A binder to this site on nicotinamide-nucleotide adenylyltransferase from Thermoplasmata faced a mixed chemical problem. Aromatic and aliphatic side chains on the target's helices lay beside polar loops carrying both positive and negative charges. Covering such a surface means fitting the greasy parts while finding partners for polar groups that give up their water.

Target sequence: MNALFIGRFQPFHNGHLKVIEEASKHYKIIIIGIGSSQYSNTIENPFSDIERKFMIDKTLKERKIKNYKIIFIPDIHNPPKWVDHVLTIFSDFDIVLSNNDFTGKLFSEKGFIVKKTLLYNKERYSGKIIRNKIMKNEMWEELVPKEVFNFIKSKNGEERIRSLSR

The starting design, a helical minibinder of 76 residues: GYYELFKRIVKVLGEDWVEEMADRLELAKDDKEKKEVEKEVKKEMKKKGYTDDEWFTFMWFLSNSAFVIQNIRLKQ

Modelled complex:
């Protein structure tokens, strides 16, 4: 069985990694859907779809996780058509991994099995926490994989985020 | 459309208040905290006469809120 995991990954963080590491042990292929893929260089979406993909690829390669595919899911702002939109992009999955009850309900109403991740209630990682720490020049290194930290540093991504907040 | 409905609800409930709800959703540490926000939004929407379907639409956008709030701010 293949599983779909959708997130924005702004940036990819340790909470996301824990989900993918666990899912890679149970599913044939993990489809990683980069949501809101059309946006970049904004306060809430500082990194492009390709930058987000690069950070995920580097992290998973380092962990020797190979059973995944990355797809891009641009927003369409239409909840009743959301699932069909995803299916036109990629349809070869059986399970949806989501802690967003509203997105999960849309998939379940279309007949998909939706599972919450085991770490949902115990994880405090979020892209907003990380972006806020960067804006305030606070420590954020421990919240993300080293490959993500190194990428953001190498692209002057901290200043990109701070500049967008001004 | 559905996005226009979302934007109208944001204005009815107040941009600052909705942003606070979106922040609480994103920063929630567990399902209990998420459910508290969802219930509080539902309560306020019911006071304004919105249906459960409209609440679901609003919460779907709000739970993916990073874009939607940014779009509200940028479009003035």

All structures and outcomes here were computed rather than measured, and experiments would be needed to confirm these predictions. Each variant was built from and compared with the best design so far, called the reference.

## Variant 1: Asp31Asn and Lys35Val

Both substitutions removed charges from binder helix 3. Asp31 had formed a salt bridge with target Lys116, rested against Tyr120 and sat near the like-charged Asp101, with which binder Lys35 paired. The variant scored about level with the reference and was not kept. Asn31 hydrogen-bonded to Lys116, while Val35 hardly reached Asp101. Relief of repulsion may have offset the lost salt bridges.

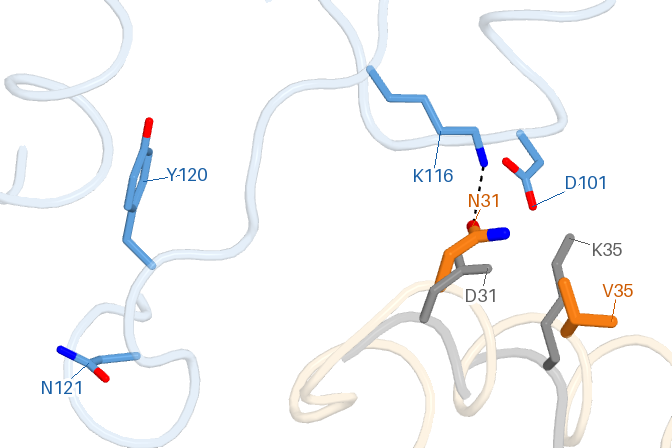
Asp31Asn and Lys35Val near target Asp101, Lys116 and Tyr120, with old side chains gray, new ones orange and target residues blue. Throughout, dashed lines are the polar contacts of just the one model drawn; only those that persist from model to model count as bonds in the text.

## Variant 2: Phe56Thr

Phe56, on binder helix 4, had lain against target Phe102, Lys105 and Leu106. With threonine there, the design scored far below the reference. Thr56 only grazed Phe102, and binder Trp60 lost its hydrogen bond to target Thr103. A small polar side chain probably could not cover this hydrophobic patch, so Phe56 stayed.

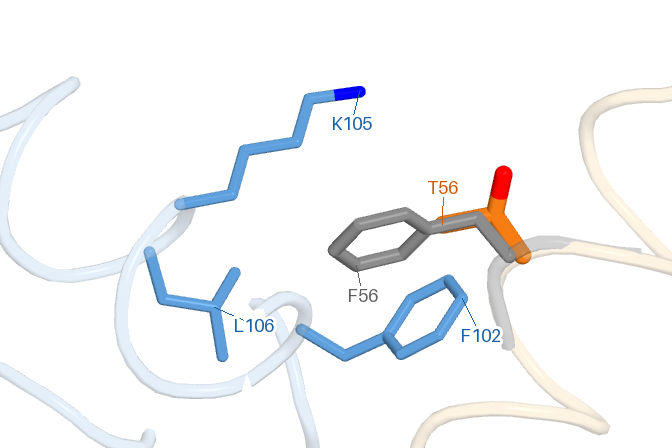
Phe56Thr beside target Phe102, Lys105 and Leu106.

## Variant 3: Phe61Leu

Further along helix 4, binder Phe61 had contacted target His77 and Pro79. Leucine was disfavored by the calculation and was dropped. It still reached His77 but no longer Pro79. Aromatic faces pack well against proline rings, which suggests that hydrophobicity alone was insufficient here.

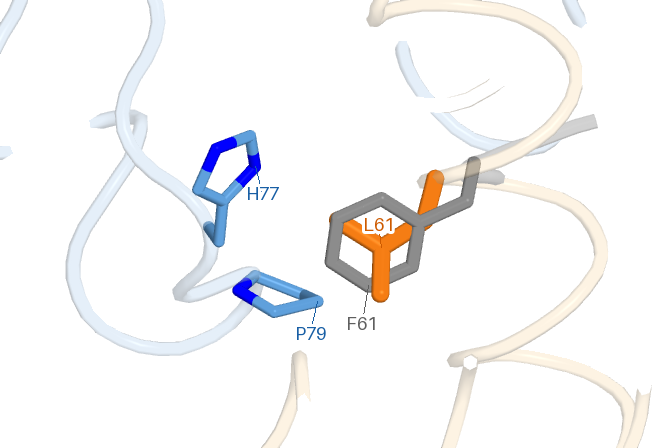
Phe61Leu with target His77 and Pro79.

## Variant 4: Thr57Ile and Ile69Glu

Binder Thr57, in helix 4, had only brushed target Pro79, and Ile69, in the following loop, had no consistent partner. The pair was superior by the score and became the reference. Ile57 nestled against Pro79 and Glu69 lay against target Glu44, although binder Trp60 lost its hydrogen bond to target Thr103. Extra nonpolar contact with proline was a plausible benefit, whereas contact between two glutamates offered no obvious explanation. Neither substitution was tested alone.

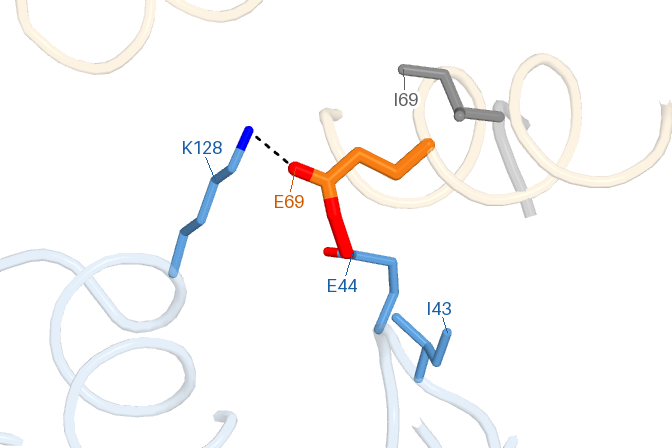
Ile69Glu near target Ile43, Glu44 and Lys128.

## Variant 5: Phe67Val and Glu69Asp

In the new reference, binder Phe67, at the end of helix 4, touched target His77, and Glu69 touched target Glu44. Shortening both left the score essentially unchanged, and the reference stood. Val67 scarcely met His77, while Asp69 hydrogen-bonded to target Thr42 and Asn45 but sat close to the negative charge of Glu44. Gains and losses may have cancelled.

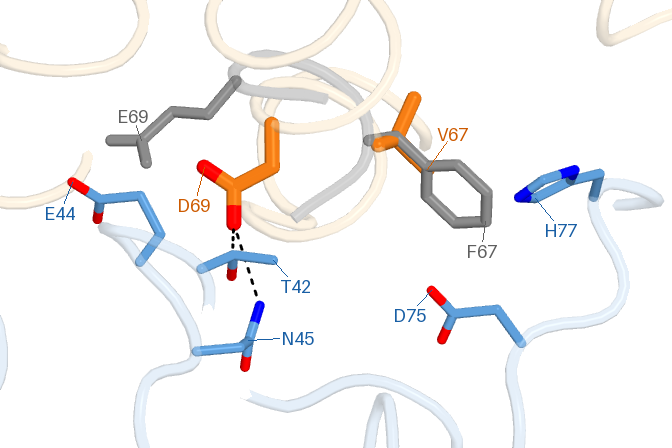
Glu69Asp and Phe67Val with target Thr42, Glu44, Asn45 and His77, the old binder superimposed on the new pose.

## Variant 6: Met59Trp

Binder Met59, in helix 4, had leaned on target Phe102. The tryptophan variant scored below the reference and was set aside. Trp59 also contacted Phe102, but binder Glu38 lost its contact with that ring, and binder Lys35 lost its salt bridge to target Asp101. The bulky indole may have crowded helix 3 away from the surface.

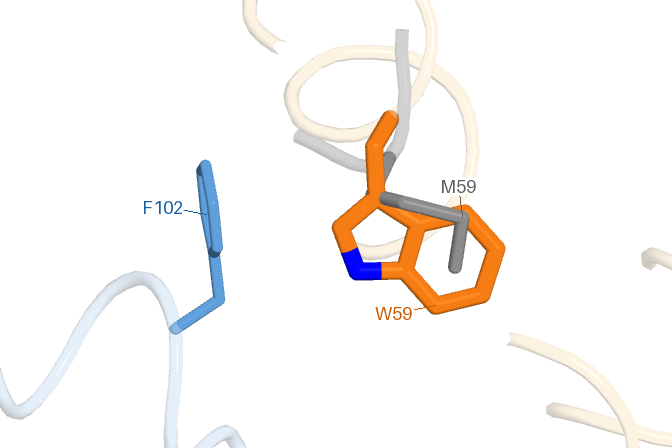
Met59Trp next to target Phe102.

## Variant 7: Met59Leu and Glu69Ile

Here the binder methionine on target Phe102 became leucine, and the loop glutamate beside target Glu44 reverted to isoleucine. The calculation strongly disfavored this combination, which was discarded. Leu59 retained contact with Phe102, Ile69 found no lasting partner, and the binder shifted on the target. Losing the acid at 69 or methionine's flexibility at 59 could have been responsible.

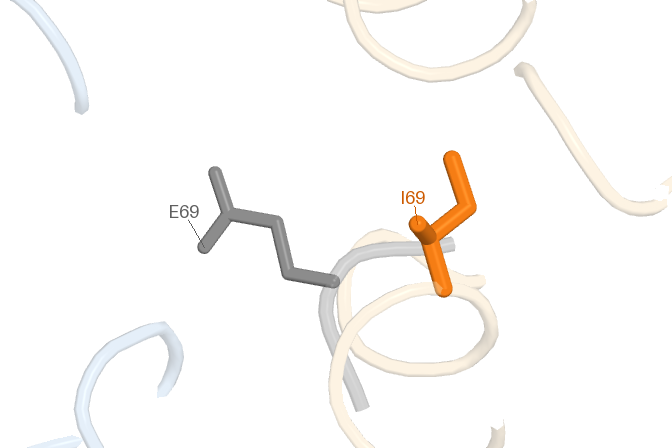
Glu69Ile, with the old binder superimposed on the new pose and no target residue near enough to draw.

## Variant 8: Tyr2Asn and Lys34Asp

Tyr2, on binder helix 1, had covered target Asn78, Pro79 and Pro80, while Lys34, on helix 3, hydrogen-bonded to the backbone of target Asn99. The variant was inferior by the score, so neither substitution was kept. Asn2 made only a hydrogen bond to Asn78, and Asp34 paired with target Lys122. The binder moved, separating its Ile57 from Pro79. Uncovering the prolines was a likely cost, though the charge reversal could also have contributed.

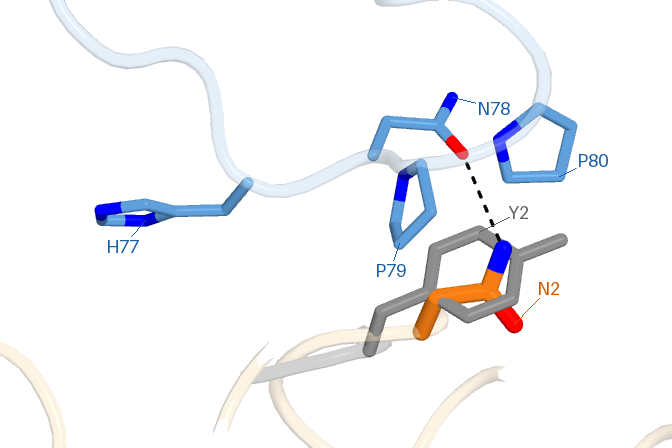
Tyr2Asn with target His77, Asn78, Pro79 and Pro80.

## Variant 9: Glu38Met and Glu69Gln

Two binder acids were replaced: Glu38 on helix 3, which touched target Phe102 near Asp101, and Glu69, next to target Glu44. The result scored below the reference and was not carried forward. Met38 kept the Phe102 contact, and Gln69 stayed against Glu44 while hydrogen-bonding to target Lys128. Binder Lys35 lost its salt bridge to Asp101, which may have mattered, but the contacts did not clearly explain the decline.

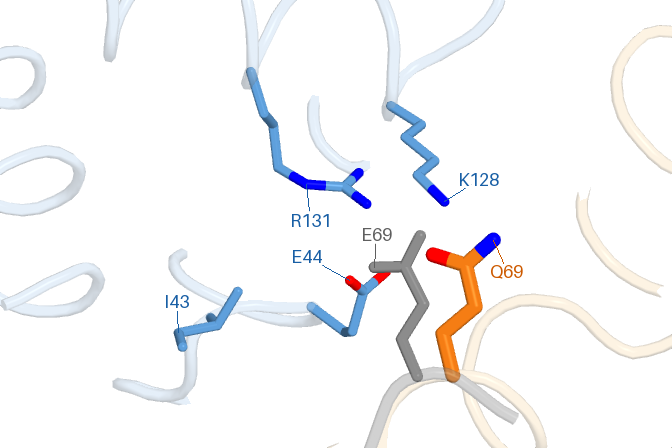
Glu69Gln among target Ile43, Glu44, Lys128 and Arg131.

## Variant 10: Ser65Arg

Ser65, on binder helix 4, had hydrogen-bonded to target Arg8. This variant scored far above the reference and replaced it. Arg65 lay along Arg8 and target Glu44, forming a salt bridge with the latter, while binder Asn64 gained hydrogen bonds to target Ser36 and Asp75. Arginine's reach and its pairing with the carboxylate probably outweighed repulsion from nearby target Lys128.

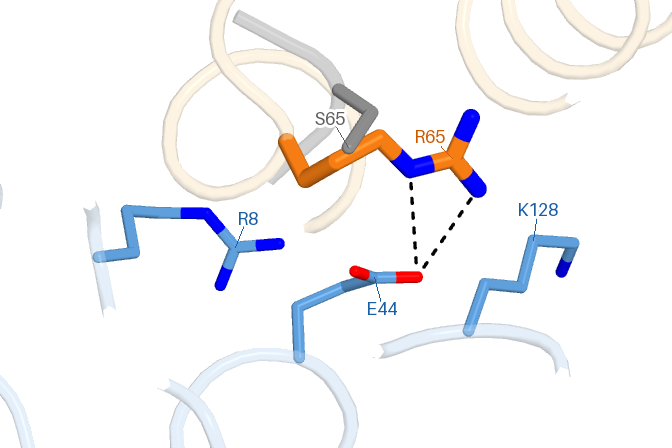
Ser65Arg with target Arg8, Glu44 and Lys128.

## Variant 11: Lys34Gln and Val68Gly

Binder Lys34 had donated a hydrogen bond to the backbone of target Asn99, and loop residue Val68 had no stable target contact. The calculation favored the pair, making it the next reference. Gln34 kept that bond and added others to target Asp101 and Lys116, as an amide can both donate and accept. Gly68 made a backbone-to-backbone hydrogen bond with target Arg8, perhaps permitted by glycine's flexibility. The binder also repositioned, its Glu19 pairing with target Lys128 and its Ile57 leaving target Pro79. Either substitution could have driven the gain.

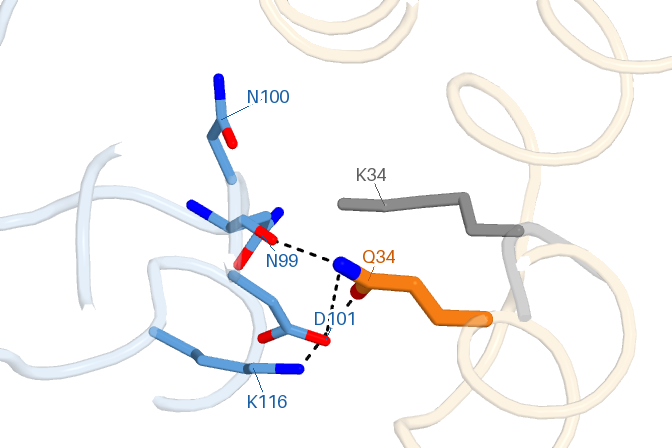
Lys34Gln near target Asn99, Asn100, Asp101 and Lys116.

## Variant 12: Lys29Arg

Lys29, in the loop between binder helices 2 and 3, had made only glancing contact with target Leu118. Arginine was neither favored nor disfavored, and lysine remained. Arg29 merely skimmed Leu118 and target Arg124, consistent with a conservative exchange at the rim of the interface.

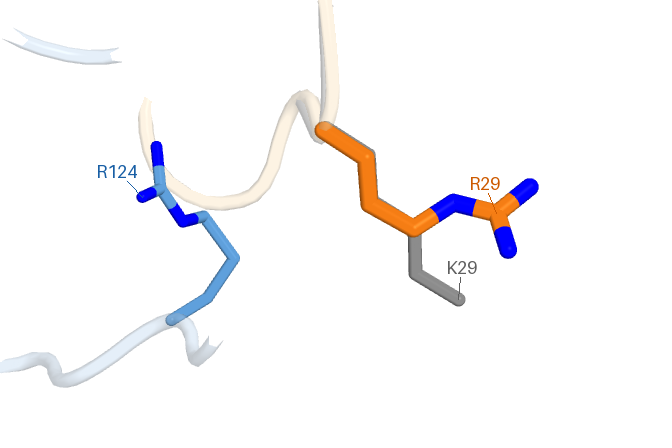
Lys29Arg beside target Arg124.

## Variant 13: Phe61Val and Phe67Leu

Two rings on binder helix 4 gave way to aliphatic side chains. Phe61 had rested on target His77 and Pro79, and Phe67 by now lay on target Asn99 and Asn100. The variant was greatly inferior by the score and was rejected. Val61 had no persistent contact, and Leu67 retained only Asn100. Binder Tyr3 and Trp60 also came away from His77, suggesting that the surrounding aromatic cluster had loosened.

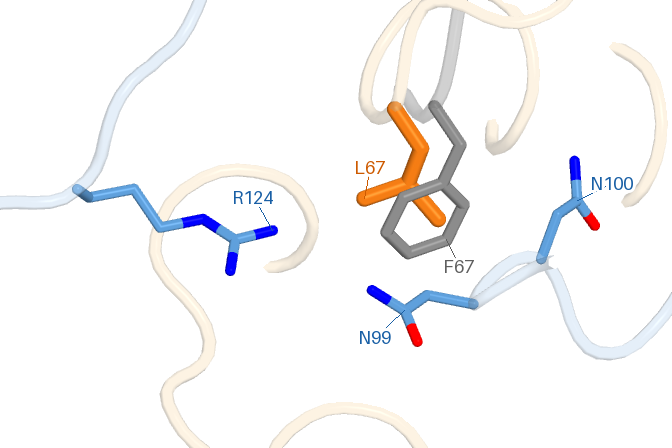
Phe67Leu with target Asn99, Asn100 and Arg124.

## Variant 14: Glu38Gln

Binder Glu38 had pressed against target Phe102 and the like-charged Asp101. Its amide counterpart scored on a par with the reference and was not adopted. Gln38 kept the Phe102 contact and hydrogen-bonded to Asp101, but binder Gln34 lost its own bond to that aspartate. One interaction seemingly just replaced another.

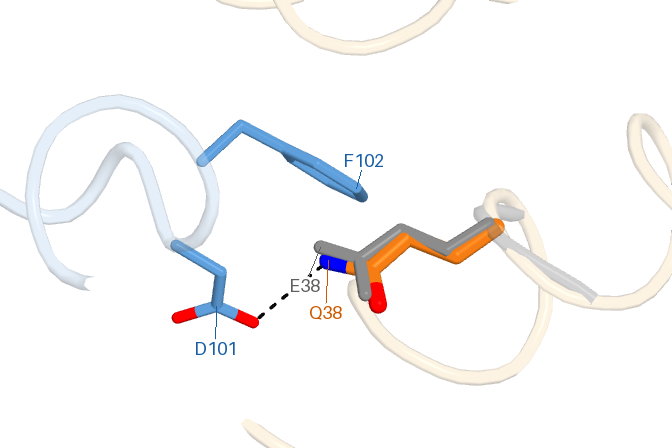
Glu38Gln next to target Asp101 and Phe102.

## Variant 15: Phe61Tyr and Phe67Ile

The binder ring on target His77 and Pro79 gained a hydroxyl, and the one on target Asn99 and Asn100 became isoleucine. This design scored far below the reference, which was retained. Tyr61 kept both contacts and hydrogen-bonded to the His77 backbone, but Ile67 hardly reached the asparagines, and binder Trp60 lost contact with target His77 and Asn78. The hydroxyl may have displaced Trp60, or the lost packing at 67 may have been costly in this pose.

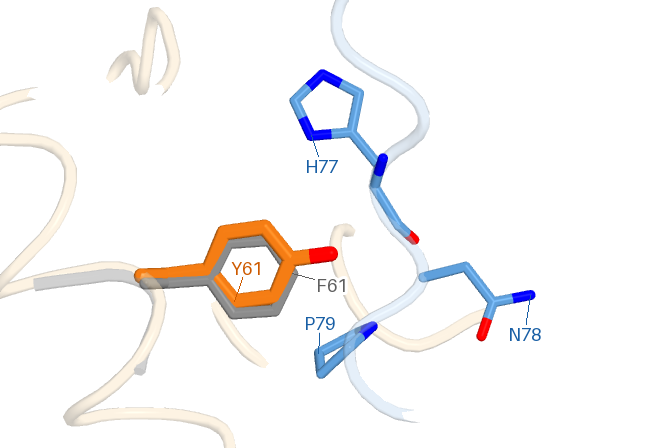
Phe61Tyr with target His77, Asn78 and Pro79.

## The resulting design

The best design was variant 11, which carried Lys34Gln, Thr57Ile, Ser65Arg, Val68Gly and Ile69Glu. It scored far above the start, and its interface was predicted with confidence.

Final sequence: GYYELFKRIVKVLGEDWVEEMADRLELAKDDKEQKEVEKEVKKEMKKKGYTDDEWFIFMWFLSNRAFGEQNIRLKQ

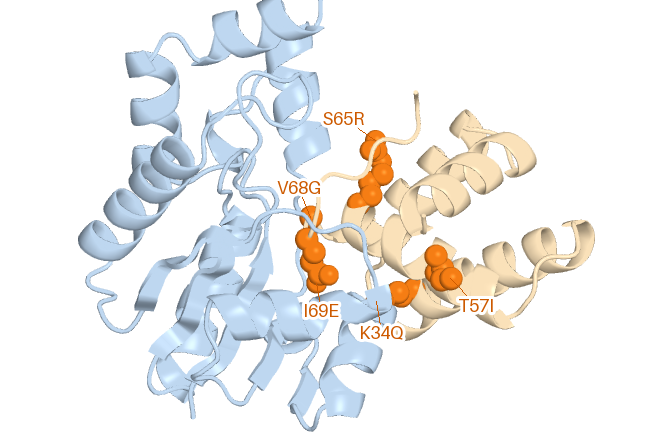
The final complex, with the target pale blue, the binder pale orange and side chains that differ from the start as orange spheres.

The predictions favored an aromatic core on binder helix 4: Phe56 on target Phe102 and Leu106, Phe61 on target His77 and Pro79, and Trp60, which was never varied, spanning both patches. Binder Met59 and Tyr2 flanked this core, and methionine was preferred to the bulkier tryptophan.

Around the core, they favored well-placed polar groups, most clearly a long cation at binder position 65 facing target Glu44. Support for an amide at 34, isoleucine at 57, glycine at 68 and an acid at 69 came only from paired substitutions. In the final model, binder Glu69 had left Glu44 and hydrogen-bonded to target Ser98, Asn100 and Thr103.

The calculations argued against shrinking binder Phe56 or Phe61, or replacing Phe61 and Phe67 together. New hydrogen bonds did not rescue predicted binding in variants that disturbed this aromatic core, and the polar exchanges Lys29Arg and Glu38Gln offered little.